User: The target is terpredoxin from Pseudomonas.

Target sequence: MPRVVFIDEQSGEYAVDAQDGQSLMEVATQNGVPGIVAECGGSCVCATCRIEIEDAWVEIVGEANPDENDLLQSTGEPMTAGTRLSCQVFIDPSMDGLIVRVPLPA

Starting nanobody sequence: EVQLVESGGGLVQPGGSLRLSCAASGGTSKRYAMGWFRQAPGKEREFVAAISVRIGPTAYADSVKGRFTISADNSKNTAYLQMNSLKPEDTAVYYCAKRRYGNEYDWGQGTLVTVSS

Predicted complex (target, then binder):
């Protein structure tokens, strides 16, 4: 089982076990990680789903496809190479040790 | 378009070693991951190892941890899989892969590794 580490700037680290095929949103909400709220039920049209993949992991996770990038840009918020929607990143075995940062609320 | 060319497969006795190579060409990104998958006859293709080519993390399937080592040479756009302490159950066609978007991959043609007495 891949182990994922969520880092929330206010509340610290949450190291949790994930299952292949789960989204990062599912992993976070099922393990009580603060700052990731499934308000839109996985539709990813709200800022509460937004995460930052740790820079070293960006290549392993892979790029957001154009549709996801359009959704991220529609919010108007600043983006980095690691900015993703947590409901669009699906766990696989290559992600064992993945580090994800939960951004501060806007 | 990315092209992936594997080499280094062959026949080896149990306990032996092989080193696989995967040369990538045609890609433009300096930020990508390379990986290896394998498929034994009658089985699904399974993950073996991956490496972030720029800096960083490696990942391994539990069945190969401690025996296989993935590495990369960025100046040659090449990834390597050093396979030590080989077992008959490691017999498979080994595929090099480069991740595109999420779960989409560019695949090589595969190289056969046979571990047999």
């Amino acid at each position: 089982m891949p182990r994922v580490v969520f880092i929330d700037e206010q509340s610290g680290e949450y190291a949790v076990d994930a299952q292949d095929g789960q989204s990062l949103m599912e992993v976070a909400t099922q393990n009580g990680v603060p700052g990731i709220v499934a308000e839109c039920g996985g539709s990813c049209v709200c800022a509460t789903c937004r995460i930052e993949i740790e820079d070293a992991w960006v290549e392993i996770v892979g790029e957001a496809n154009p549709d996801e990038n359009d959704l991220l840009q529609s919010t108007g918020e600043p983006m980095t190479a690691g900015t993703r929607l947590s409901c669009q990143v699906f766990i696989d075995p290559s992600m064992d040790g993945l580090i994800v940062r939960v951004p501060l609320p806007a | 378009e990315v092209q992936l060319v594997e080499s280094g497969g062959g026949l080896v006795q149990p306990g032996g070693s092989l080193r696989l190579s995967c040369a990538a060409s045609g890609g433009t990104s300096k930020r990508y991951a390379m990986g290896w998958f394998r498929q034994a006859p009658g089985k699904e293709r399974e993950f073996v190892a991956a490496i972030s080519v720029r800096i960083g993390p490696t990942a391994y399937a539990d069945s190969v941890k401690g025996r296989f080592t993935i590495s990369a040479d960025n100046s040659k756009n090449t990834a390597y899989l050093q396979m030590n302490s080989l077992k008959p159950e490691d017999t498979a066609v080994y595929y090099c892969a480069k991740r595109r978007y999420g779960n989409e991959y560019d695949w090589g043609q595969g190289t056969l590794v046979t571990v047999s007495s």

All structures and binding changes here are computational predictions, not observations.

The binder's Arg99, in CDR3, forms a salt bridge with target Asp92 and hydrogen bonds with target Ser94 and the Ile60 backbone. After R99Q, does the binder bind more or less avidly?

Model: Far less avidly, the predictions suggest. The mutant has no reliable bound position from which to read contacts. Glutamine is shorter and uncharged, so it probably cannot bridge the target's acid and backbone as arginine does.

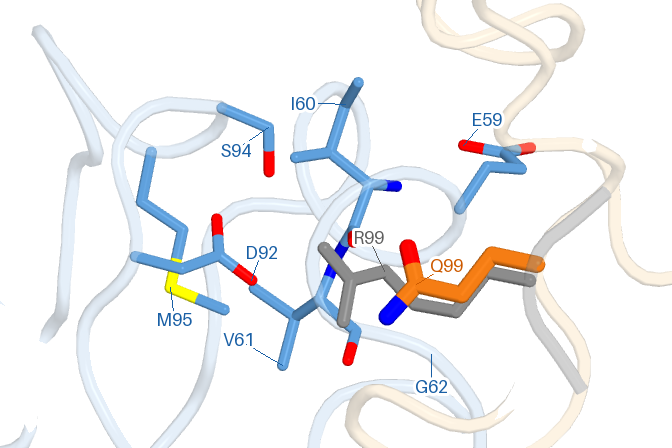
R99Q near target Ile60, Asp92 and Ser94, with the old side chain gray, the new one orange and target residues blue. Here and below, any dashes link polar atoms that lie close in one sampled model; the text follows the consensus of the predictions, so the two can differ.

User: The binder's Tyr105, in CDR3, only grazes target Asp92. True or false: Y105F would boost affinity.

Model: False; predicted affinity stays about level. Phenylalanine makes no lasting target contact, and the tyrosine hydroxyl seems to contribute little. The starting design remains the running best.

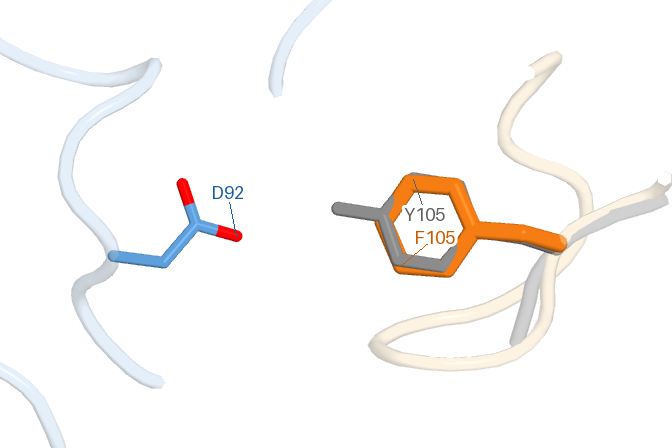
Y105F beside target Asp92.

User: The binder's Tyr32, in CDR1, brushes target Glu59, while its Arg99 holds target Ile60, Asp92 and Ser94. Would it bind better or worse after Y32K/R99W?

Model: Worse, by prediction, and how the mutant docks is uncertain. Tryptophan cannot replace the salt bridge, which is a plausible cause, but either mutation could be responsible.

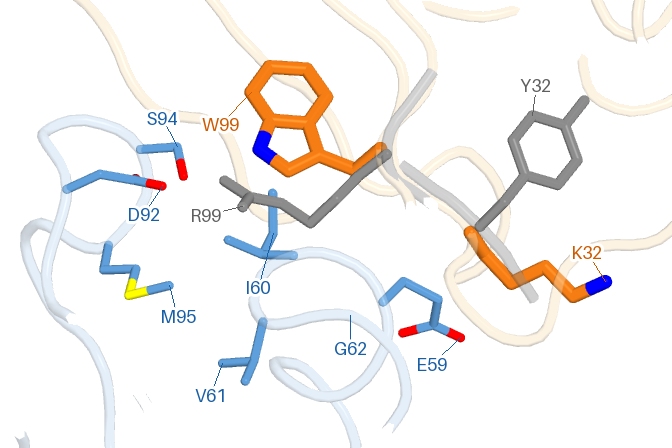
Y32K/R99W with target Glu59, Ile60, Asp92 and Ser94.

User: The binder's Gly102, in CDR3, lightly touches target Val61 and Glu63. Categorise G102S: affinity-enhancing, affinity-reducing or affinity-neutral.

Model: Affinity-enhancing, as modelled, so G102S joins the running best. Serine rests against target Gly62, hydrogen-bonds to target Arg84 and pairs backbone to backbone with target Glu63. The binder's Arg100 gains a salt bridge to that glutamate, though its Arg99 loses the bond to target Ser94. A small polar side chain probably fills unused space and steadies a loop that glycine leaves flexible.

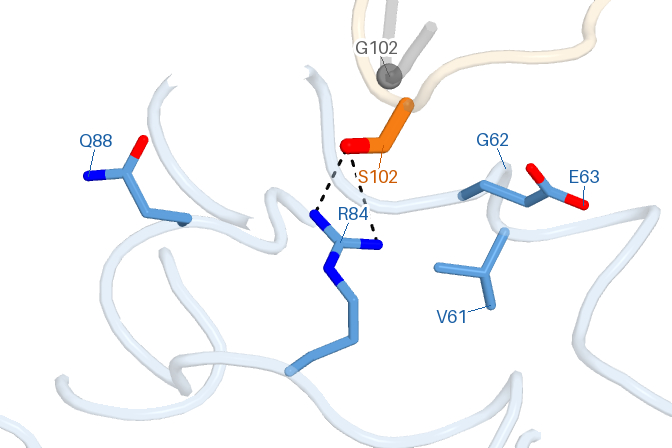
G102S with target Gly62, Glu63 and Arg84.

User: The binder's Ser29, in CDR1, has only a glancing contact with target Glu63. After S29L, is binding more or less avid?

Model: Less avid, it seems from the model. Leucine finds no stable partner. The binder's Arg31 loses its contacts with target Asp55 and Val58, while its Arg54 gains a backbone hydrogen bond to target Glu59. The larger, greasy side chain may disturb CDR1 and draw Arg31 away.

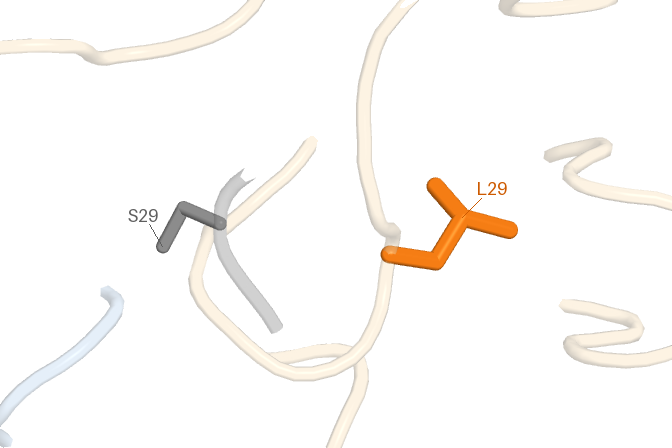
S29L, with no target residue near enough to draw.

User: The binder's Tyr32 sits at the edge of target Glu59. True or false: Y32W would raise affinity.

Model: False; computed affinity goes down. Tryptophan also just skims that glutamate. Elsewhere, binder Ser52 loses its hydrogen bond to target Glu59, binder Arg100 its salt bridge to target Glu63, and binder Arg31 its packing against target Val58, although binder Arg99 regains target Ser94. The bigger ring likely displaces neighbouring loops.

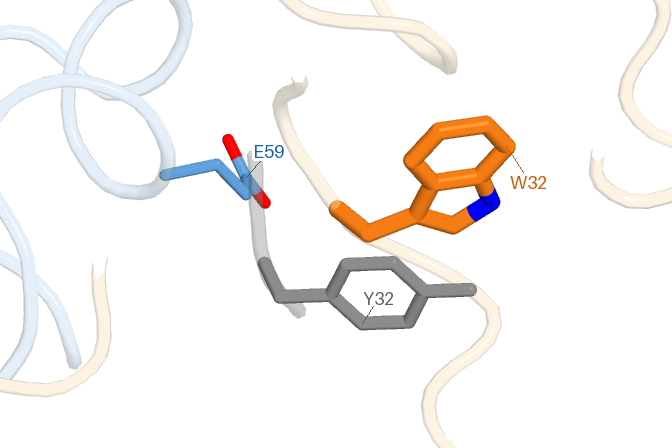
Y32W beside target Glu59.

User: The binder's Arg54, in CDR2, forms salt bridges with target Asp55 and Glu59. Its Arg99 contacts target Gly62, Asp92 and the Ile60 backbone. Would binding be better or worse after R54Y/R99N?

Model: Worse, according to the prediction. The tyrosine makes a backbone hydrogen bond to target Glu59, and the asparagine bonds to the target backbone at Glu59 and Ile60. Binder Val53 and Ile55 pick up contacts, but both replaced arginines' salt bridges vanish, and binder Arg100 lets go of target Glu63. Neutral contacts apparently substitute poorly for charge pairs on this acidic surface, though the two mutations' effects cannot be separated.

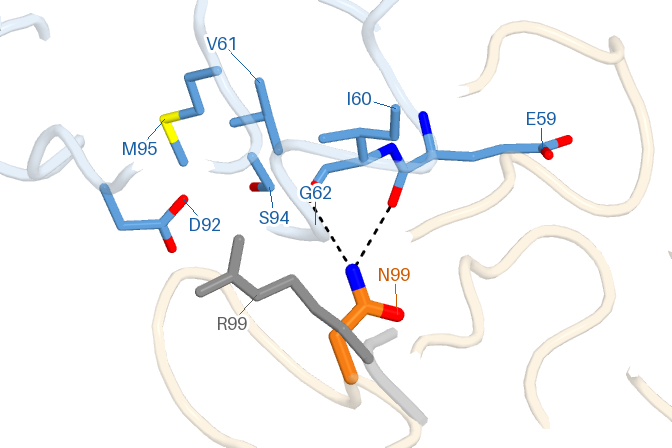
R99N with target Glu59, Ile60, Gly62 and Asp92.

User: The binder's Ser52, in CDR2, hydrogen-bonds to target Glu59, and its Arg54 pairs with target Asp55 and Glu59. Is S52Q/R54H affinity-enhancing, affinity-reducing or affinity-neutral?

Model: Strongly affinity-reducing, as computed. No dependable complex emerges. Glutamine may be too long for the serine's place, and histidine is shorter than arginine and mostly uncharged, so either could undo the hold on those acids.

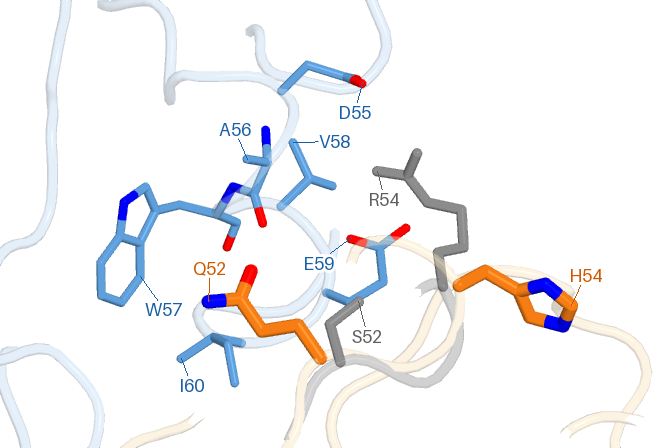
S52Q/R54H with target Asp55, Glu59 and Ile60.

User: The binder's Tyr32 makes only marginal contact with target Glu59. After Y32V, does the binder bind more or less avidly?

Model: Much less avidly, the model indicates. Valine still grazes the glutamate, but binder Arg31 loses its salt bridge there, and binder Arg100 loses both links to target Glu63. New hydrogen bonds from binder Val53, Arg54 and Arg99 do not compensate. The tyrosine ring may brace CDR1 and CDR3 in a way that a small branched side chain cannot.

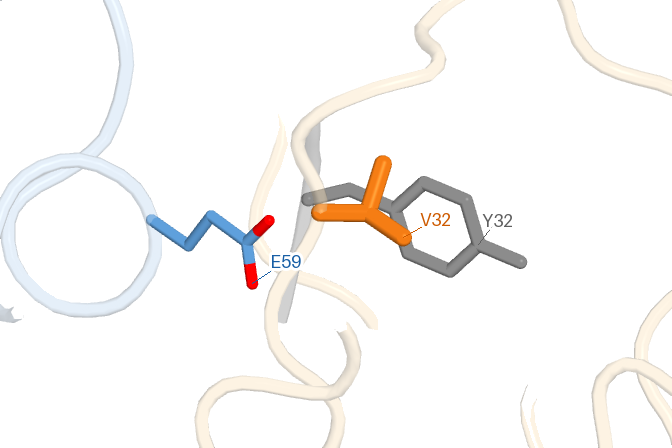
Y32V beside target Glu59.

User: The binder's Arg31, in CDR1, forms salt bridges with target Asp55 and Glu59, bonds to the Asp55 backbone and lies against target Val58 and Glu59. True or false: R31G would boost affinity.

Model: False; affinity is expected to fall. Glycine hardly reaches target Glu59, and binder Ala33 stops packing there, although binder Val53 and Arg54 gain backbone hydrogen bonds to it. Removing a positive charge from between two acids is the likely cost.

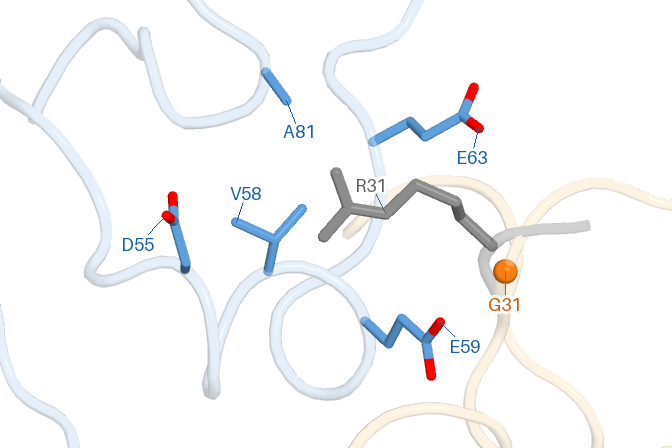
R31G with target Asp55, Val58 and Glu59.

User: The binder's Arg54 pairs with the same target acids, Asp55 and Glu59. Would the binder do better or worse with R54V alone?

Model: Worse, in the predictions. Valine has no persistent target contact. Binder Ile55 now leans on target Asp55, while binder Arg31 slips off target Val58. This single mutation suggests that position 54 benefits from arginine's reach and charge.

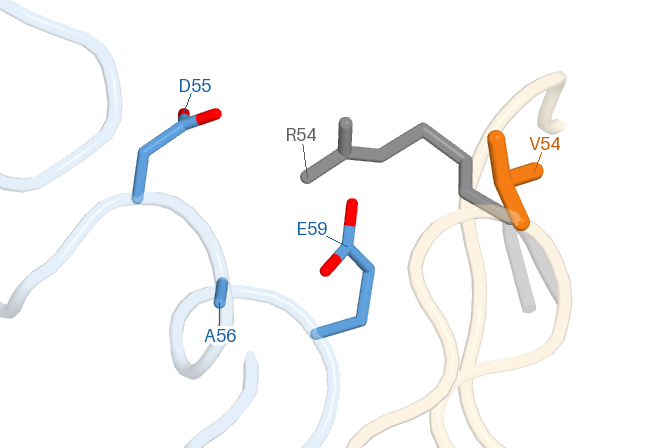
R54V with target Asp55, Ala56 and Glu59.

User: The binder's Ser52 offers target Glu59 a hydrogen bond. Categorise S52P: does it enhance affinity, reduce it or leave it alone?

Model: It reduces predicted affinity. Proline packs against the glutamate without that bond. Binder Val53 and Arg54 gain backbone bonds to the same residue, but binder Arg31 loses target Asp55 and Val58. A small hydroxyl probably suits this spot, and the rigid ring may also reshape CDR2.

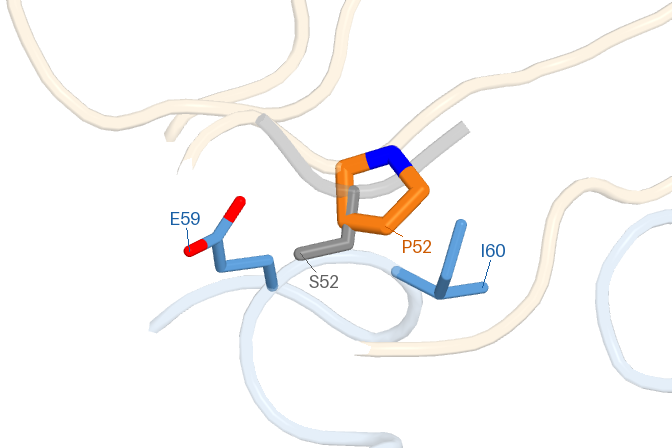
S52P with target Glu59 and Ile60.

User: The binder's Tyr32 scarcely meets target Glu59. After Y32L, is binding more or less avid?

Model: Far less avid, as modelled, with no trustworthy docking. Leucine and valine both cost more than tryptophan, which suggests that the binder needs an aromatic ring here to support its loops, preferably one of tyrosine's size.

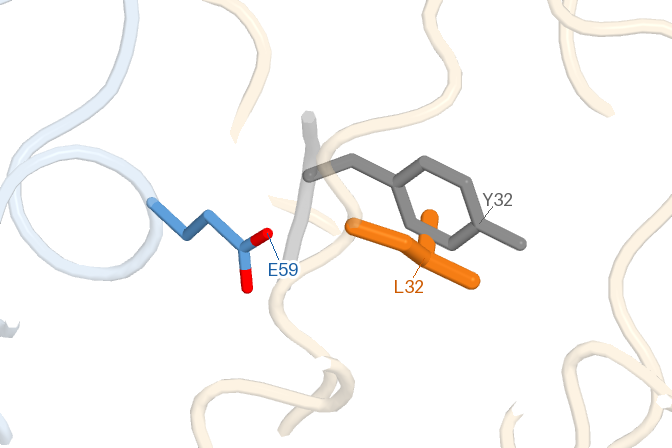
Y32L beside target Glu59.

User: In CDR3, the binder's Arg100 holds target Glu63 by a salt bridge and a backbone-to-backbone hydrogen bond, and its Tyr105 brushes target Asp92. True or false: R100T/Y105R would increase affinity.

Model: True, predicted affinity goes up, and both mutations enter the running best. Threonine gives up the salt bridge but keeps the backbone bond. The new arginine forms a salt bridge with target Asp92, and binder Arg99 adds packing against target Val61. A second positive charge at Asp92 plausibly helps, but neither mutation is tested alone.

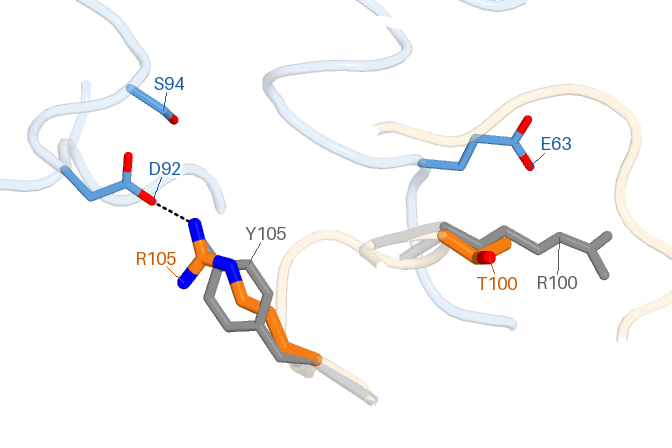
R100T/Y105R with target Glu63, Asp92 and Ser94.

User: The binder's Pro57, in CDR2, rests on target Ala56 and Trp57. Would binding be better or worse after P57H?

Model: Better, the model predicts, so P57H is carried forward. Histidine lies against the same two residues, and binder Ile55 now also meets target Ala56. Binder Arg31 gains packing and a salt bridge with target Glu63 while losing target Val58 and the Asp55 backbone, and binder Ala59 leaves target Ser94. The flat ring may fit this target helix better, or removing proline may let CDR2 settle.

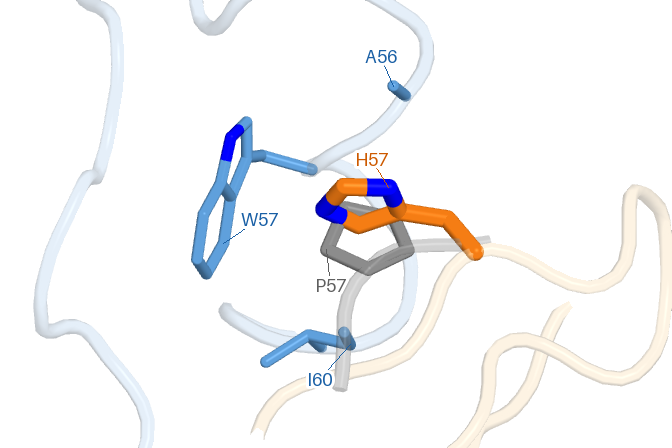
P57H with target Ala56, Trp57 and Ile60.

User: The binder's Thr100 pairs backbone to backbone with target Glu63. After T100K, does the binder bind more or less avidly?

Model: Far less avidly, by prediction. Lysine keeps the backbone bond but gains no salt bridge, and binder Arg31 stops packing against target Glu63. These small contact changes do not explain so large a drop.

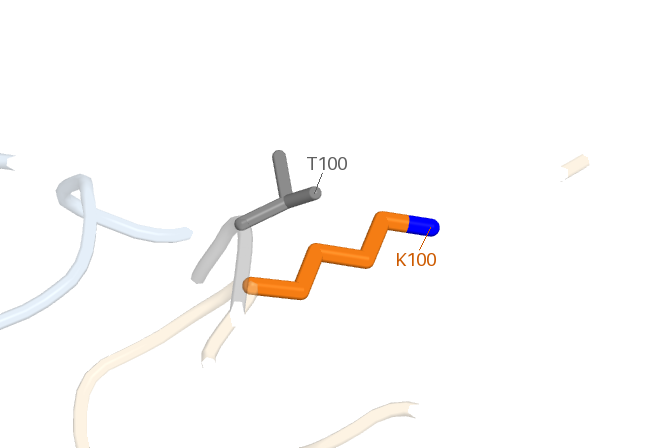
T100K, with no target residue close enough to show.

User: The binder's Thr58, in CDR2, grazes target Ile60. Its Arg99 bonds to the target backbone at Ile60 and Val61, lies along target Val61 and Gly62, and pairs with target Asp92. Categorise T58M/R99L: affinity-enhancing, affinity-reducing or affinity-neutral.

Model: Sharply affinity-reducing in the model, which cannot place this mutant with any certainty. Leucine has neither the charge nor the side-chain hydrogen bonds of arginine. That explanation fits the other mutants lacking Arg99, although the methionine may contribute.

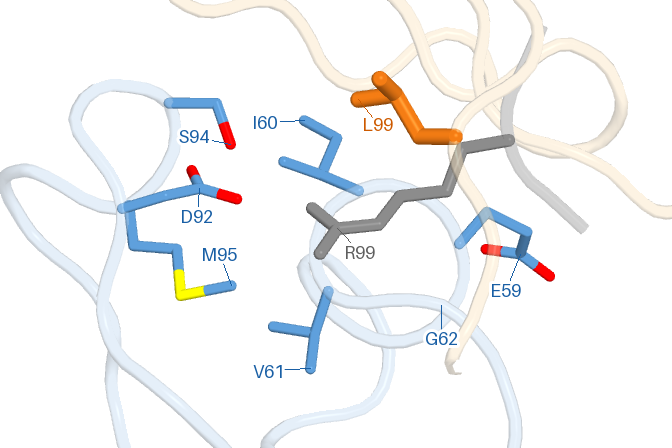
R99L with target Ile60, Val61, Gly62 and Asp92.

User: Which design is best overall?

Model: The one carrying P57H/R100T/G102S/Y105R. It is predicted to bind far better than the starting design, and its interface is modelled with confidence.

Its sequence: EVQLVESGGGLVQPGGSLRLSCAASGGTSKRYAMGWFRQAPGKEREFVAAISVRIGHTAYADSVKGRFTISADNSKNTAYLQMNSLKPEDTAVYYCAKRTYSNERDWGQGTLVTVSS

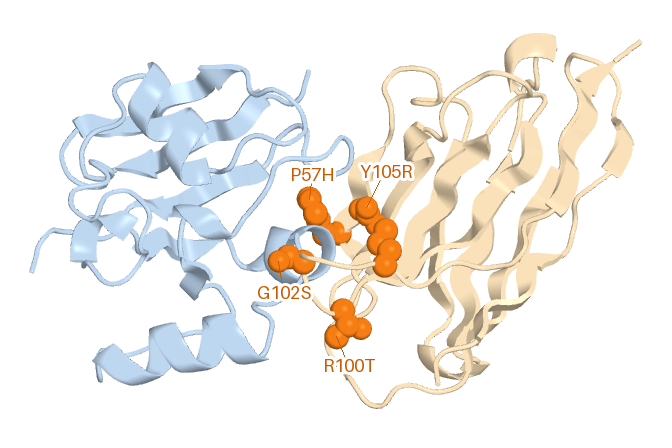
The whole final complex, with the target pale blue, the binder pale orange and side chains that differ from the start as orange spheres.

User: What does this target want from a binder?

Model: The predictions favor arginines placed against the target's acids. Binder Arg31 and Arg54 face target Asp55 and Glu59, with Arg31 also reaching target Glu63, and binder Arg99 and Arg105 face target Asp92. Arg99 additionally grips the target backbone, and every mutant lacking it fares worse.

They also favor small polar side chains on the binder: Ser52 for target Glu59, Ser102 for target Arg84 and the Glu63 backbone, and threonine over lysine at position 100. Rings supply much of the packing, with binder His57 on target Ala56 and Trp57. Binder Tyr101 covers target Glu63 through Pro66, and framework Phe47 meets target Pro93 and Ser94, though neither is tested by mutation.

The predictions argue against removing the binder's arginines at 31, 54 or 99, putting leucine at 29 or proline at 52, and replacing Tyr32, which seems to matter despite hardly touching the target. Nor do they reward positive charge everywhere: it appears to help where it actually pairs with a target acid.